Nanobody substitutions at a helical surface of a CarD-family regulator

The surface covered by the nanobody was mostly helical, with a loop at the C-terminal end of the target, a CarD-family transcriptional regulator from Eubacterium (possibly one domain of it). Every structure and every effect on binding described here was predicted by computation, and none was measured.

Target sequence: MFNVGDRVVYPMYGAGVIEGIETREVDGQELSYYVLHIPIGDLKILISKNKADILGLRALNSAEKVIDIVNNAEPIDMSNNWNLRYKENMAKLKTGDLFKITQVFKTLFLRERVKSLSSIEKKLLGTAKQIILSEIILSQDTDKSHAEELLMHGIAIPIK

Starting nanobody: QVQLQESGGGLVQAGGSLRLSCVASGRTVSDMPFVWFRQAPGKERKFVAAILSKGALQAESVKGRFTISRDNAKNTVHLQMNSLKPEDTAVYYCHSADLETLESYWGKGTQVTVSS

Structure prediction before any mutation:
């Protein structure tokens, strides 16, 4: 259960703050919704409290854990089959697991520097980047410019 | 080519201080990100502190005790370590990267041992 002011992560959208809880009466029942504000992209999302667990809403990782993940998640081998590769990478993003998302990001980022990605893979790369940056920004209480420096530095670390 | 050399490690009693240095050669440090990591035996490498273009960050476990800084005149990044604890015992590594090429630069590491 989350309260107003809690920092959380919503899969596929990234990290945000619970700005409020709205209650609505629907068919004689009182239904509660989290009002989530995700600063990156300036999104406001209503999330049913009773569906939050199924949707994968989770607490923000600690500041130290986010940095450890950004630095230690290694690029992964990807399938040569384009359809399988896409499905596997999308599944990793949908988990909301920052370690898996960072692996997808680093792998696609490095792949793009060697050869062009498809348009669908470029969108996946962009989504992964935005999710990671959002969690860095909130966990470190920093801005996008510093978060990008941290992420780019983290890409270089596994190349030793 | 950028090369990094750490120095300033050693044996110190709990509560003491050490000042680590990371000297860069082949390039000035003023525009490079620098990160200190540490690795205790049998454990994963852990973030300690970073100095970036607009500021510094420290791991929560060292906040208030460790300070990272640049000394551009000596082409050096420092880690001032105060109020040292036995759990700070590790090899400390300096790392930097060219953010455009993603070329990575590591120092050899310097041992810090804090006795109780």
């Amino acid at each position: 259960m989350f309260n107003v002011g809690d920092r959380v992560v919503y899969p596929m959208y990234g990290a945000g703050v619970i700005e409020g809880i709205e209650t609505r009466e629907v068919d004689g029942q009182e239904l509660s919704y989290y009002v989530l504000h995700i600063p990156i992209g300036d999104l406001k999302i209503l999330i049913s409290k009773n569906k939050a667990d199924i949707l994968g809403l989770r607490a923000l990782n600690s500041a130290e854990k986010v940095i450890d993940i950004v630095n230690n998640a290694e690029p992964i081998d990807m399938s040569n089959n384009w359809n399988l590769r896409y499905k596997e990478n999308m599944a990793k993003l949908k988990t909301g697991d920052l370690f898996k998302i960072t692996q997808v990001f680093k792998t696609l980022f490095l792949r793009e520097r060697v050869k062009s990605l498809s348009s669908i893979e470029k969108k996946l790369l962009g989504t992964a980047k935005q999710i990671i940056l959002s969690e860095i920004i909130l966990s470190q209480d920093t801005d996008k410019s510093h978060a990008e420096e941290l992420l780019m530095h983290g890409i270089a670390i596994p190349i030793k | 080519q950028v090369q990094l050399q750490e120095s300033g490690g050693g044996l110190v009693q709990a509560g003491g201080s050490l000042r680590l240095s990371c000297v860069a050669s082949g390039r000035t440090v003023s525009d490079m990100p620098f990160v200190w990591f540490r690795q205790a035996p049998g454990k994963e490498r852990k973030f300690v502190a970073a100095i970036l273009s607009k500021g510094a960050l420290q791991a929560e476990s060292v906040k208030g005790r460790f300070t990272i800084s640049r000394d551009n005149a000596k082409n050096t990044v420092h880690l001032q370590m105060n109020s040292l604890k036995p759990e700070d015992t590790a090899v400390y590594y300096c790392h930097s990267a060219d953010l455009e090429t993603l070329e990575s630069y590591w120092g050899k590491g310097t041992q810090v041992t804090v006795s109780s």

Numbering ran sequentially along each chain and followed no antibody scheme. All substitutions were in the nanobody, and each mutant was compared with its parent, the best design up to that point.

The first mutant, p.Ala97Gln, altered a CDR3 alanine that only grazed target His153 and Ala156. It was predicted to weaken binding severely. No reliable complex emerged, perhaps because the longer polar side chain lacked room against the target helix.

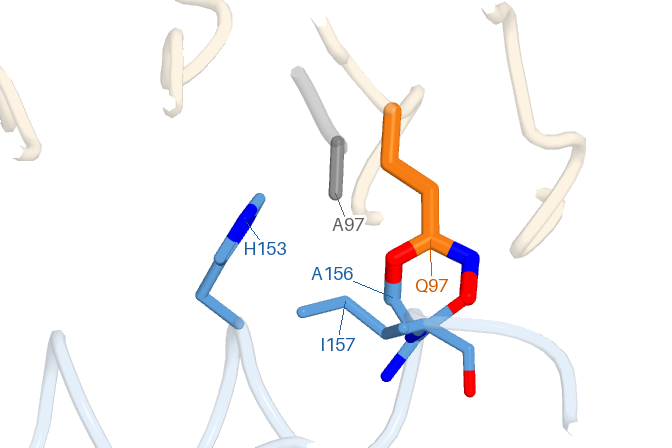
The p.Ala97Gln site beside target His153, Ala156 and Ile157, with the old side chain gray, the new one orange and target residues blue. Throughout, dashed lines are the polar contacts of just the one model drawn; the text counts only contacts that most of the models share.

The next mutant combined p.Ser53Thr and p.Lys54Gly in CDR2 with p.His95Thr in CDR3. On the target, Ser53 had hydrogen-bonded to Glu149, Lys54 had rested on His146, and His95 had hydrogen-bonded to His153 while packing against it and Ile157. Together the substitutions were predicted to strengthen binding, and this mutant became the parent. Both threonines kept their predecessors' hydrogen bonds, while Gly54 hardly reached target His146. Smaller residues at 54 and 95 may have eased the fit, but no single substitution could be credited.

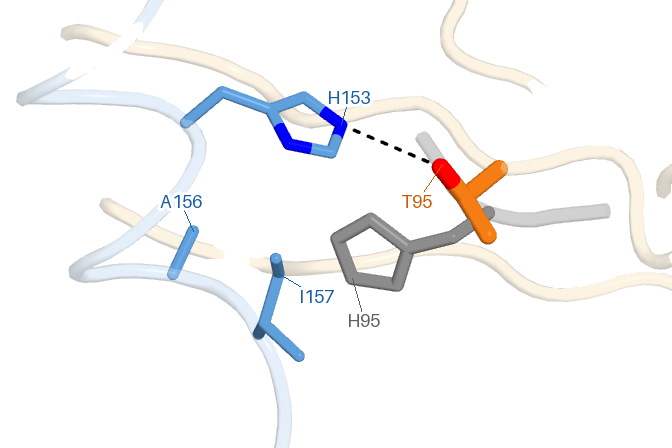
The p.His95Thr site with target His153, Ala156 and Ile157.

In CDR2, p.Leu57His replaced a leucine lying against target Leu150. Binding was predicted to strengthen, and the histidine was carried forward. It packed on and hydrogen-bonded to target Gln140, and framework Arg45 gained hydrogen bonds to target Asn71 and Asn72. A polar ring probably suited the glutamine's amide, which leucine could not pair with.

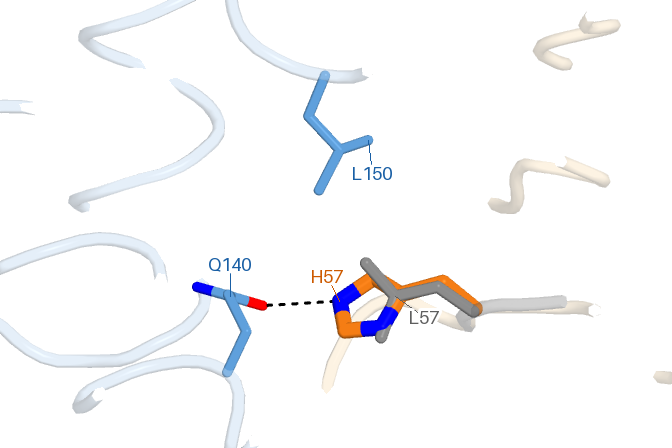
The p.Leu57His site with target Gln140 and Leu150.

Ser104 in CDR3 hydrogen-bonded to the backbone of target Ala156 and packed on Ile157. Its replacement in p.Ser104Val was predicted to weaken binding greatly. The mutant had no dependable pose, suggesting that a branched side chain fitted poorly so near the target's main chain.

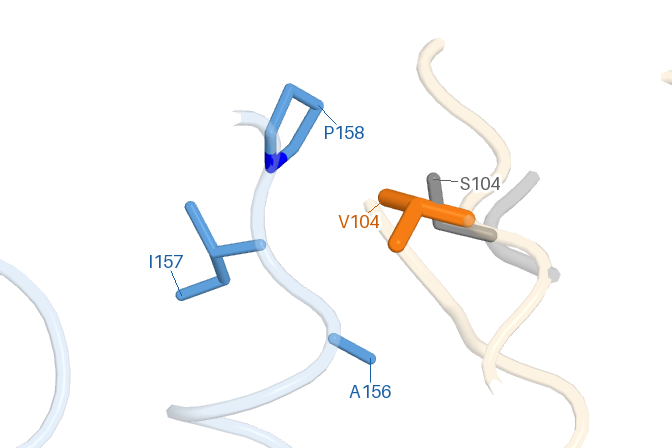
The p.Ser104Val site with target Ala156, Ile157 and Pro158.

The substitution p.Leu52Ser shortened a CDR2 leucine that lay across target His146, Glu149 and Leu150. A large weakening of binding was predicted. The complex could not be modelled with confidence, plausibly because serine was too small and polar to cover that patch.

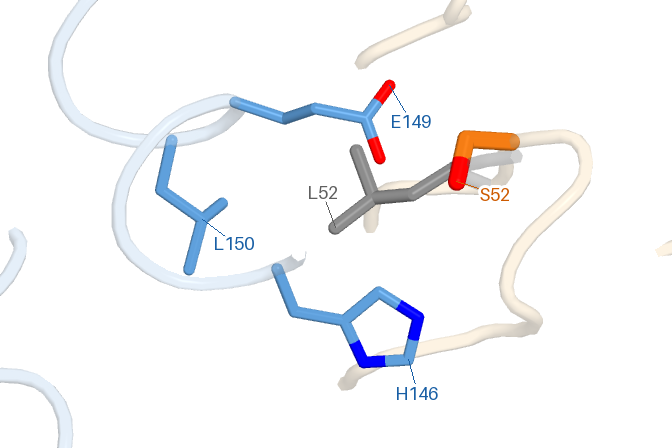
The p.Leu52Ser mutant laid onto the parent's pose, with target His146, Glu149 and Leu150.

With p.Ser104Leu, the serine touching target Ala156 and Ile157 was exchanged for a longer hydrophobic residue. This too was predicted to weaken binding sharply. No trustworthy pose was found, and crowding at the start of the target's loop was a possible cause.

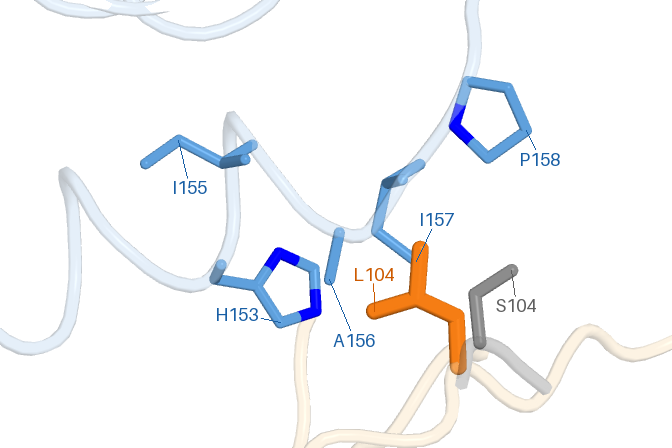
The p.Ser104Leu mutant laid onto the parent's pose, with target His153 and Ile155 to Pro158.

In p.Leu52Ile, the leucine covering target His146, Glu149 and Leu150 became its isomer. The mutant was predicted to weaken binding drastically and gave no credible complex. Because isoleucine is as large and about as hydrophobic but branches nearer the backbone, the site appeared to depend on leucine's shape.

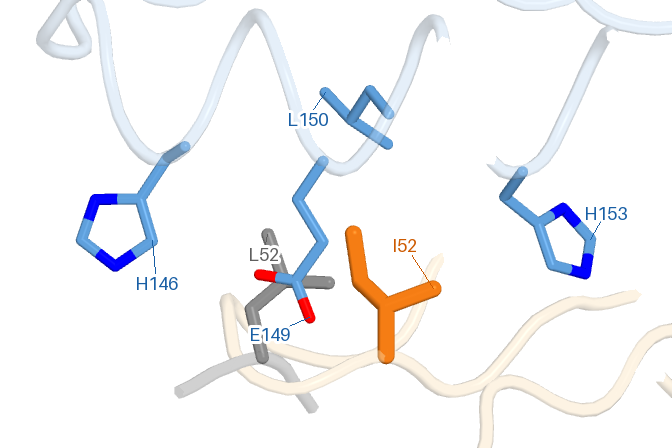
The p.Leu52Ile site with target His146, Glu149, Leu150 and His153.

The substitution p.Ser104Gly removed the side chain of the serine that contacted target Ala156 and Ile157. It was predicted to strengthen binding and entered the parent. Gly104 scarcely touched either residue, but nanobody Thr95 now packed on target Ile157, Leu99 on target His153, and the Phe47 backbone hydrogen-bonded to target Asp68. Hydrogen bonds to target Pro158 and His146 were lost elsewhere. Space or flexibility at 104 seemed to matter more than serine's hydrogen bond, perhaps by letting neighbouring residues settle closer.

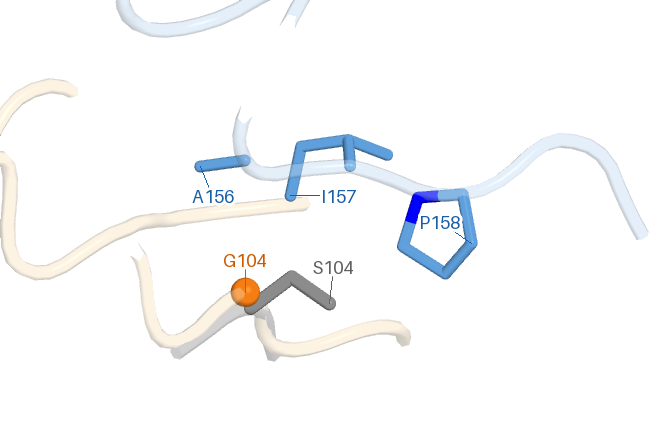
The p.Ser104Gly site with target Ala156, Ile157 and Pro158.

Gln58 in CDR2, changed in p.Gln58Pro, had no lasting contact with the target. Predicted binding stayed about the same, and the parent was kept. Proline made no steady contact either, and the few shifts elsewhere apparently balanced out.

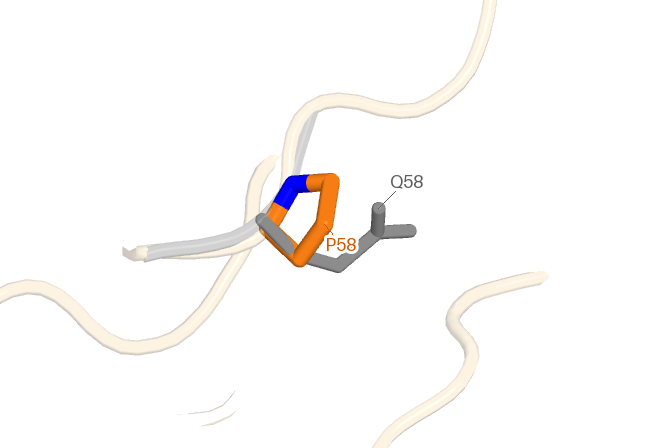
The p.Gln58Pro site, with no target residue near enough to be drawn.

Also in CDR2, p.Gly55Leu added a side chain where glycine had just brushed target His146. It was predicted to weaken binding. The leucine did pack on that histidine, so the new contact did not explain the result; the loop may have needed glycine's conformational freedom.

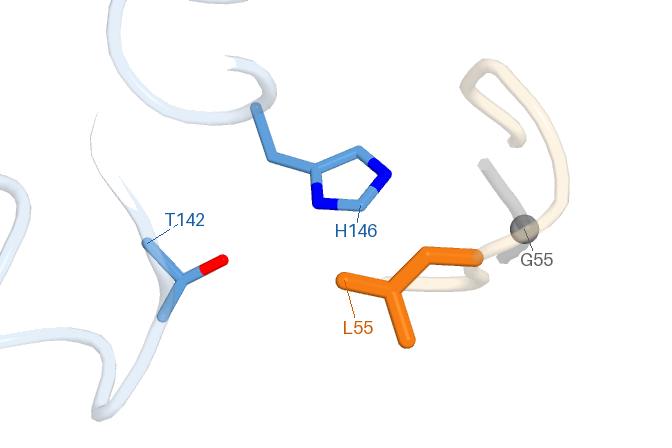
The p.Gly55Leu site with target Thr142 and His146.

Thr95 hydrogen-bonded to target His153 and packed on Ile157. Lengthening it through p.Thr95Gln was predicted to weaken binding markedly. Glutamine kept the hydrogen bond but not the packing, and framework Arg45 and Phe47 lost hydrogen bonds to target Asn72, Ile157 and Asp68. The longer side chain may have pushed the framework out of position.

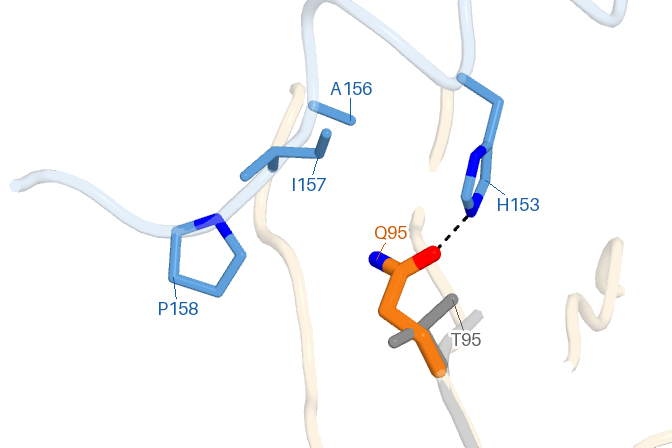
The p.Thr95Gln site with target His153, Ala156, Ile157 and Pro158.

Three starting residues returned in p.Thr53Ser, p.His57Leu and p.Gly104Ser. In the parent, Thr53 bonded to target Glu149, His57 bonded to target Gln140, and Gly104 lay lightly against target Ala156 and Ile157. The combination was predicted to weaken binding greatly. Ser53 kept its bonds and Ser104 packed on target Ile157, while Leu57 touched target Gln140 and Leu150 without a hydrogen bond. Nanobody Arg45 lost bonds to target Asn71 and Asn72. The result agreed with the earlier single substitutions at 57 and 104, but left the role of 53 unresolved.

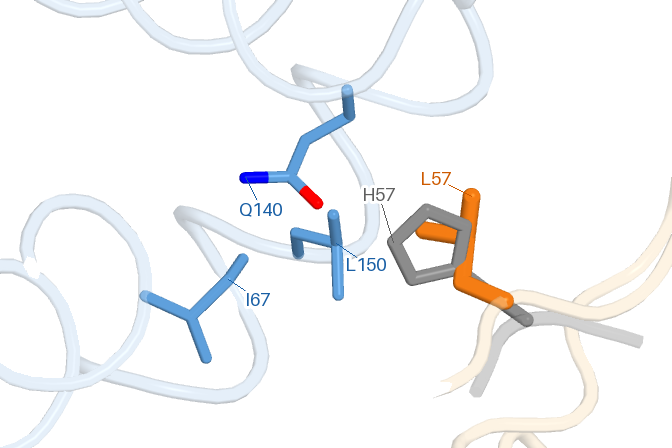
The p.His57Leu site with target Ile67, Gln140 and Leu150.

The CDR3 substitution p.Leu99Met concerned a leucine packed against target Glu149, Met152 and His153. The prediction showed no appreciable change in binding, and leucine was retained. Methionine packed on target Met152 and Ala156 instead, suggesting that this patch could accept either hydrophobic shape.

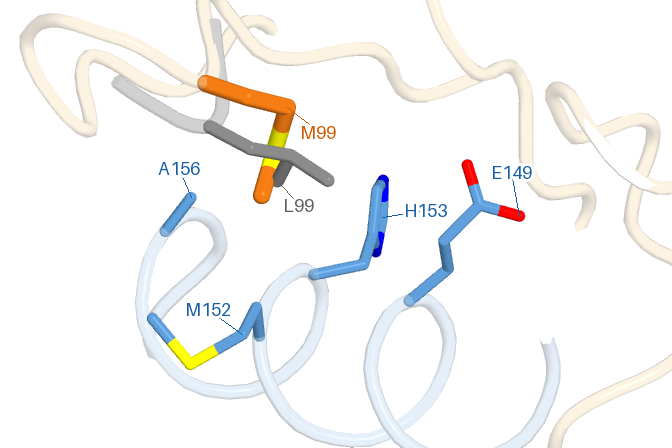
The p.Leu99Met site with target Glu149, Met152, His153 and Ala156.

In p.Gly104Arg, a long charged residue replaced the glycine skimming target Ala156 and Ile157. Binding was predicted to weaken severely. Arg104 formed hydrogen bonds to the backbone of target Gly154, Ala156 and Ile157, but framework Arg45 lost its bonds to the backbone of target Asn71 and Ile157, and Lys46 stopped packing on target Asp68. Making room for arginine probably cost more at the framework than it gained locally.

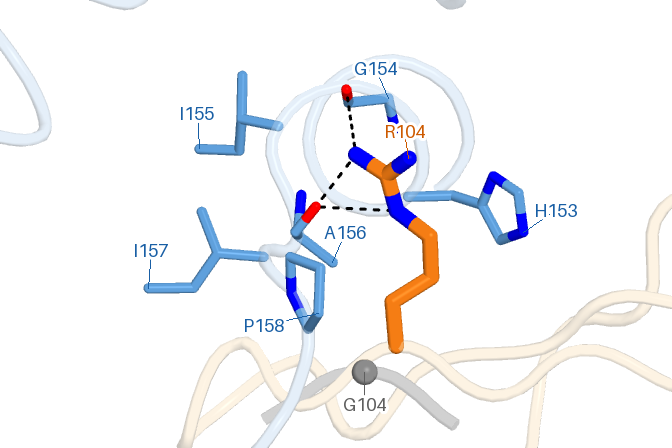
The p.Gly104Arg site with target His153 to Pro158.

Another mutant joined p.Thr53Tyr, p.Glu100Gln and p.Gly104Ile. Thr53 had bonded to target Glu149, the backbone of CDR3 Glu100 to target Arg113, and Gly104 had barely met target Ala156 and Ile157. A steep weakening of binding was predicted. With no reliable pose, the effects could not be separated, although isoleucine resembled the bulky residues already disfavored at 104.

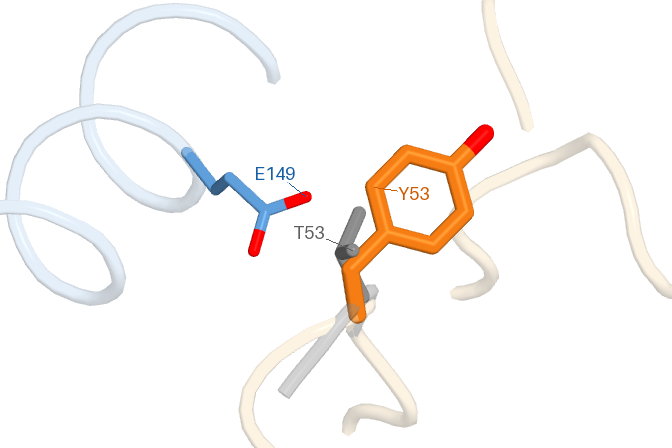
The p.Thr53Tyr site in the mutant laid onto the parent's pose, with target Glu149.

The substitutions p.His57Leu, p.Thr95His and p.Ala97Leu were made together. His57 had bonded to target Gln140, Thr95 had contacted target His153 and Ile157, and Ala97 had grazed those two and Ala156. This mutant was predicted to weaken binding heavily and yielded no convincing complex. Enlarging both 95 and 97 may have crowded target His153, though the loss of the nanobody's His57 could also have contributed.

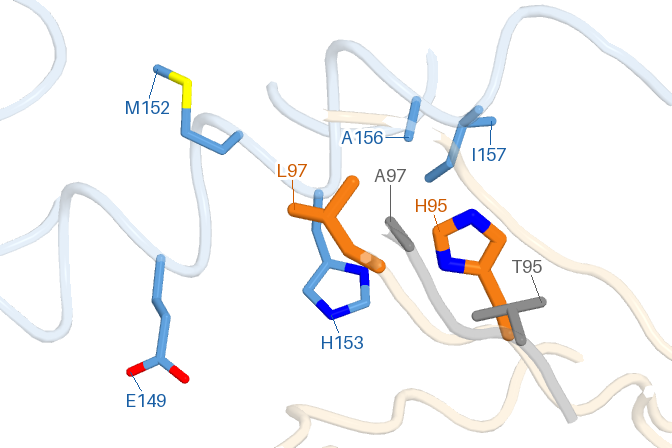
The p.Thr95His and p.Ala97Leu sites with target Glu149, Met152, His153, Ala156 and Ile157.

Between those CDR3 positions, p.Ser96Leu enlarged a serine with only marginal contact to target His153 and Ile157. It was predicted to leave binding essentially unchanged and was not adopted. Leucine touched them just as lightly, probably because this side chain pointed away from the interface.

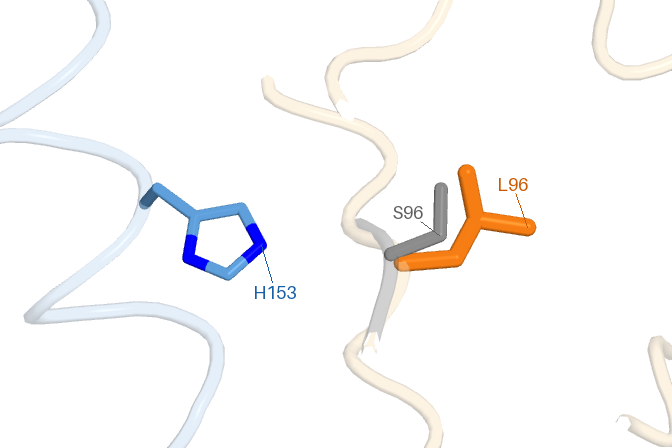
The p.Ser96Leu site with target His153.

The substitution p.Thr95Val put a methyl group in place of the hydroxyl of the threonine that bonded to target His153 and packed on Ile157. It was predicted to weaken binding profoundly. No dependable pose remained, and since valine nearly matches threonine in shape, the missing hydrogen bond was the likely reason.

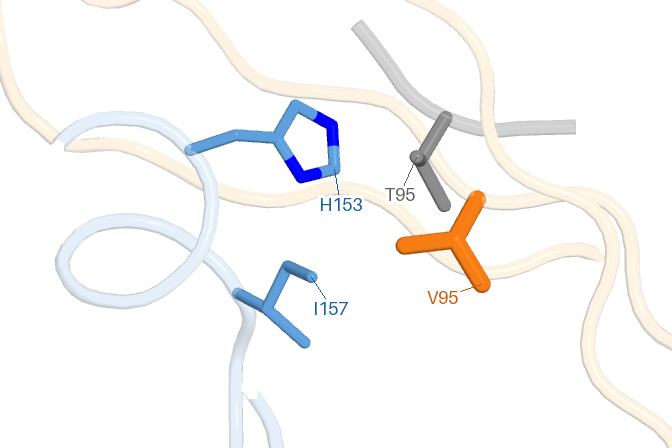
The p.Thr95Val site with target His153 and Ile157.

The best design overall carried p.Ser53Thr, p.Lys54Gly, p.Leu57His, p.His95Thr and p.Ser104Gly. It was predicted to bind far more strongly than the starting nanobody, through a confidently modelled interface.

Final nanobody: QVQLQESGGGLVQAGGSLRLSCVASGRTVSDMPFVWFRQAPGKERKFVAAILTGGAHQAESVKGRFTISRDNAKNTVHLQMNSLKPEDTAVYYCTSADLETLEGYWGKGTQVTVSS

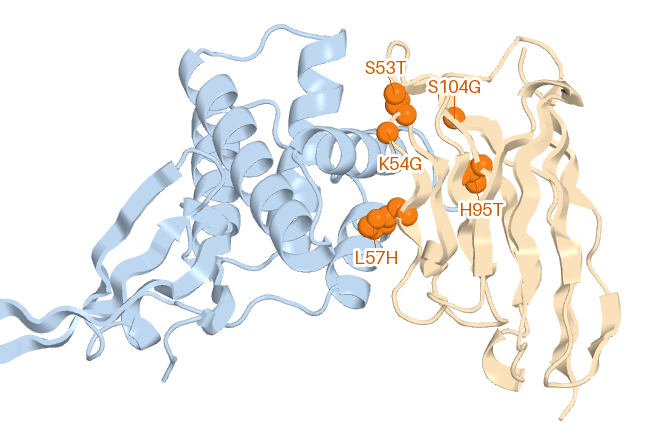
The final complex, with the target pale blue, the nanobody pale orange and side chains that differ from the start as orange spheres.

Overall, the predictions favored a binder that fitted closely around target His153 and Ile157, with a compact hydrogen-bonding residue at nanobody position 95, alanine at 97 and glycine at 104. In CDR2 they favored leucine at 52 over target His146, Glu149 and Leu150, histidine at 57 for target Gln140, and glycine at 55. Serine and threonine at 53 both bonded to target Glu149, and either leucine or methionine at 99 covered target Met152. The framework, never substituted, also carried much of the modelled interface: Arg45 bonded to target Asn71, Asn72 and Ile157, Lys46 formed a salt bridge with target Asp68, and Phe47 packed on target Ile67. The predictions argued against bulk at 97 or 104, glutamine or valine at 95, a smaller or differently branched residue at 52, and local contacts gained at the expense of the framework's hydrogen bonds.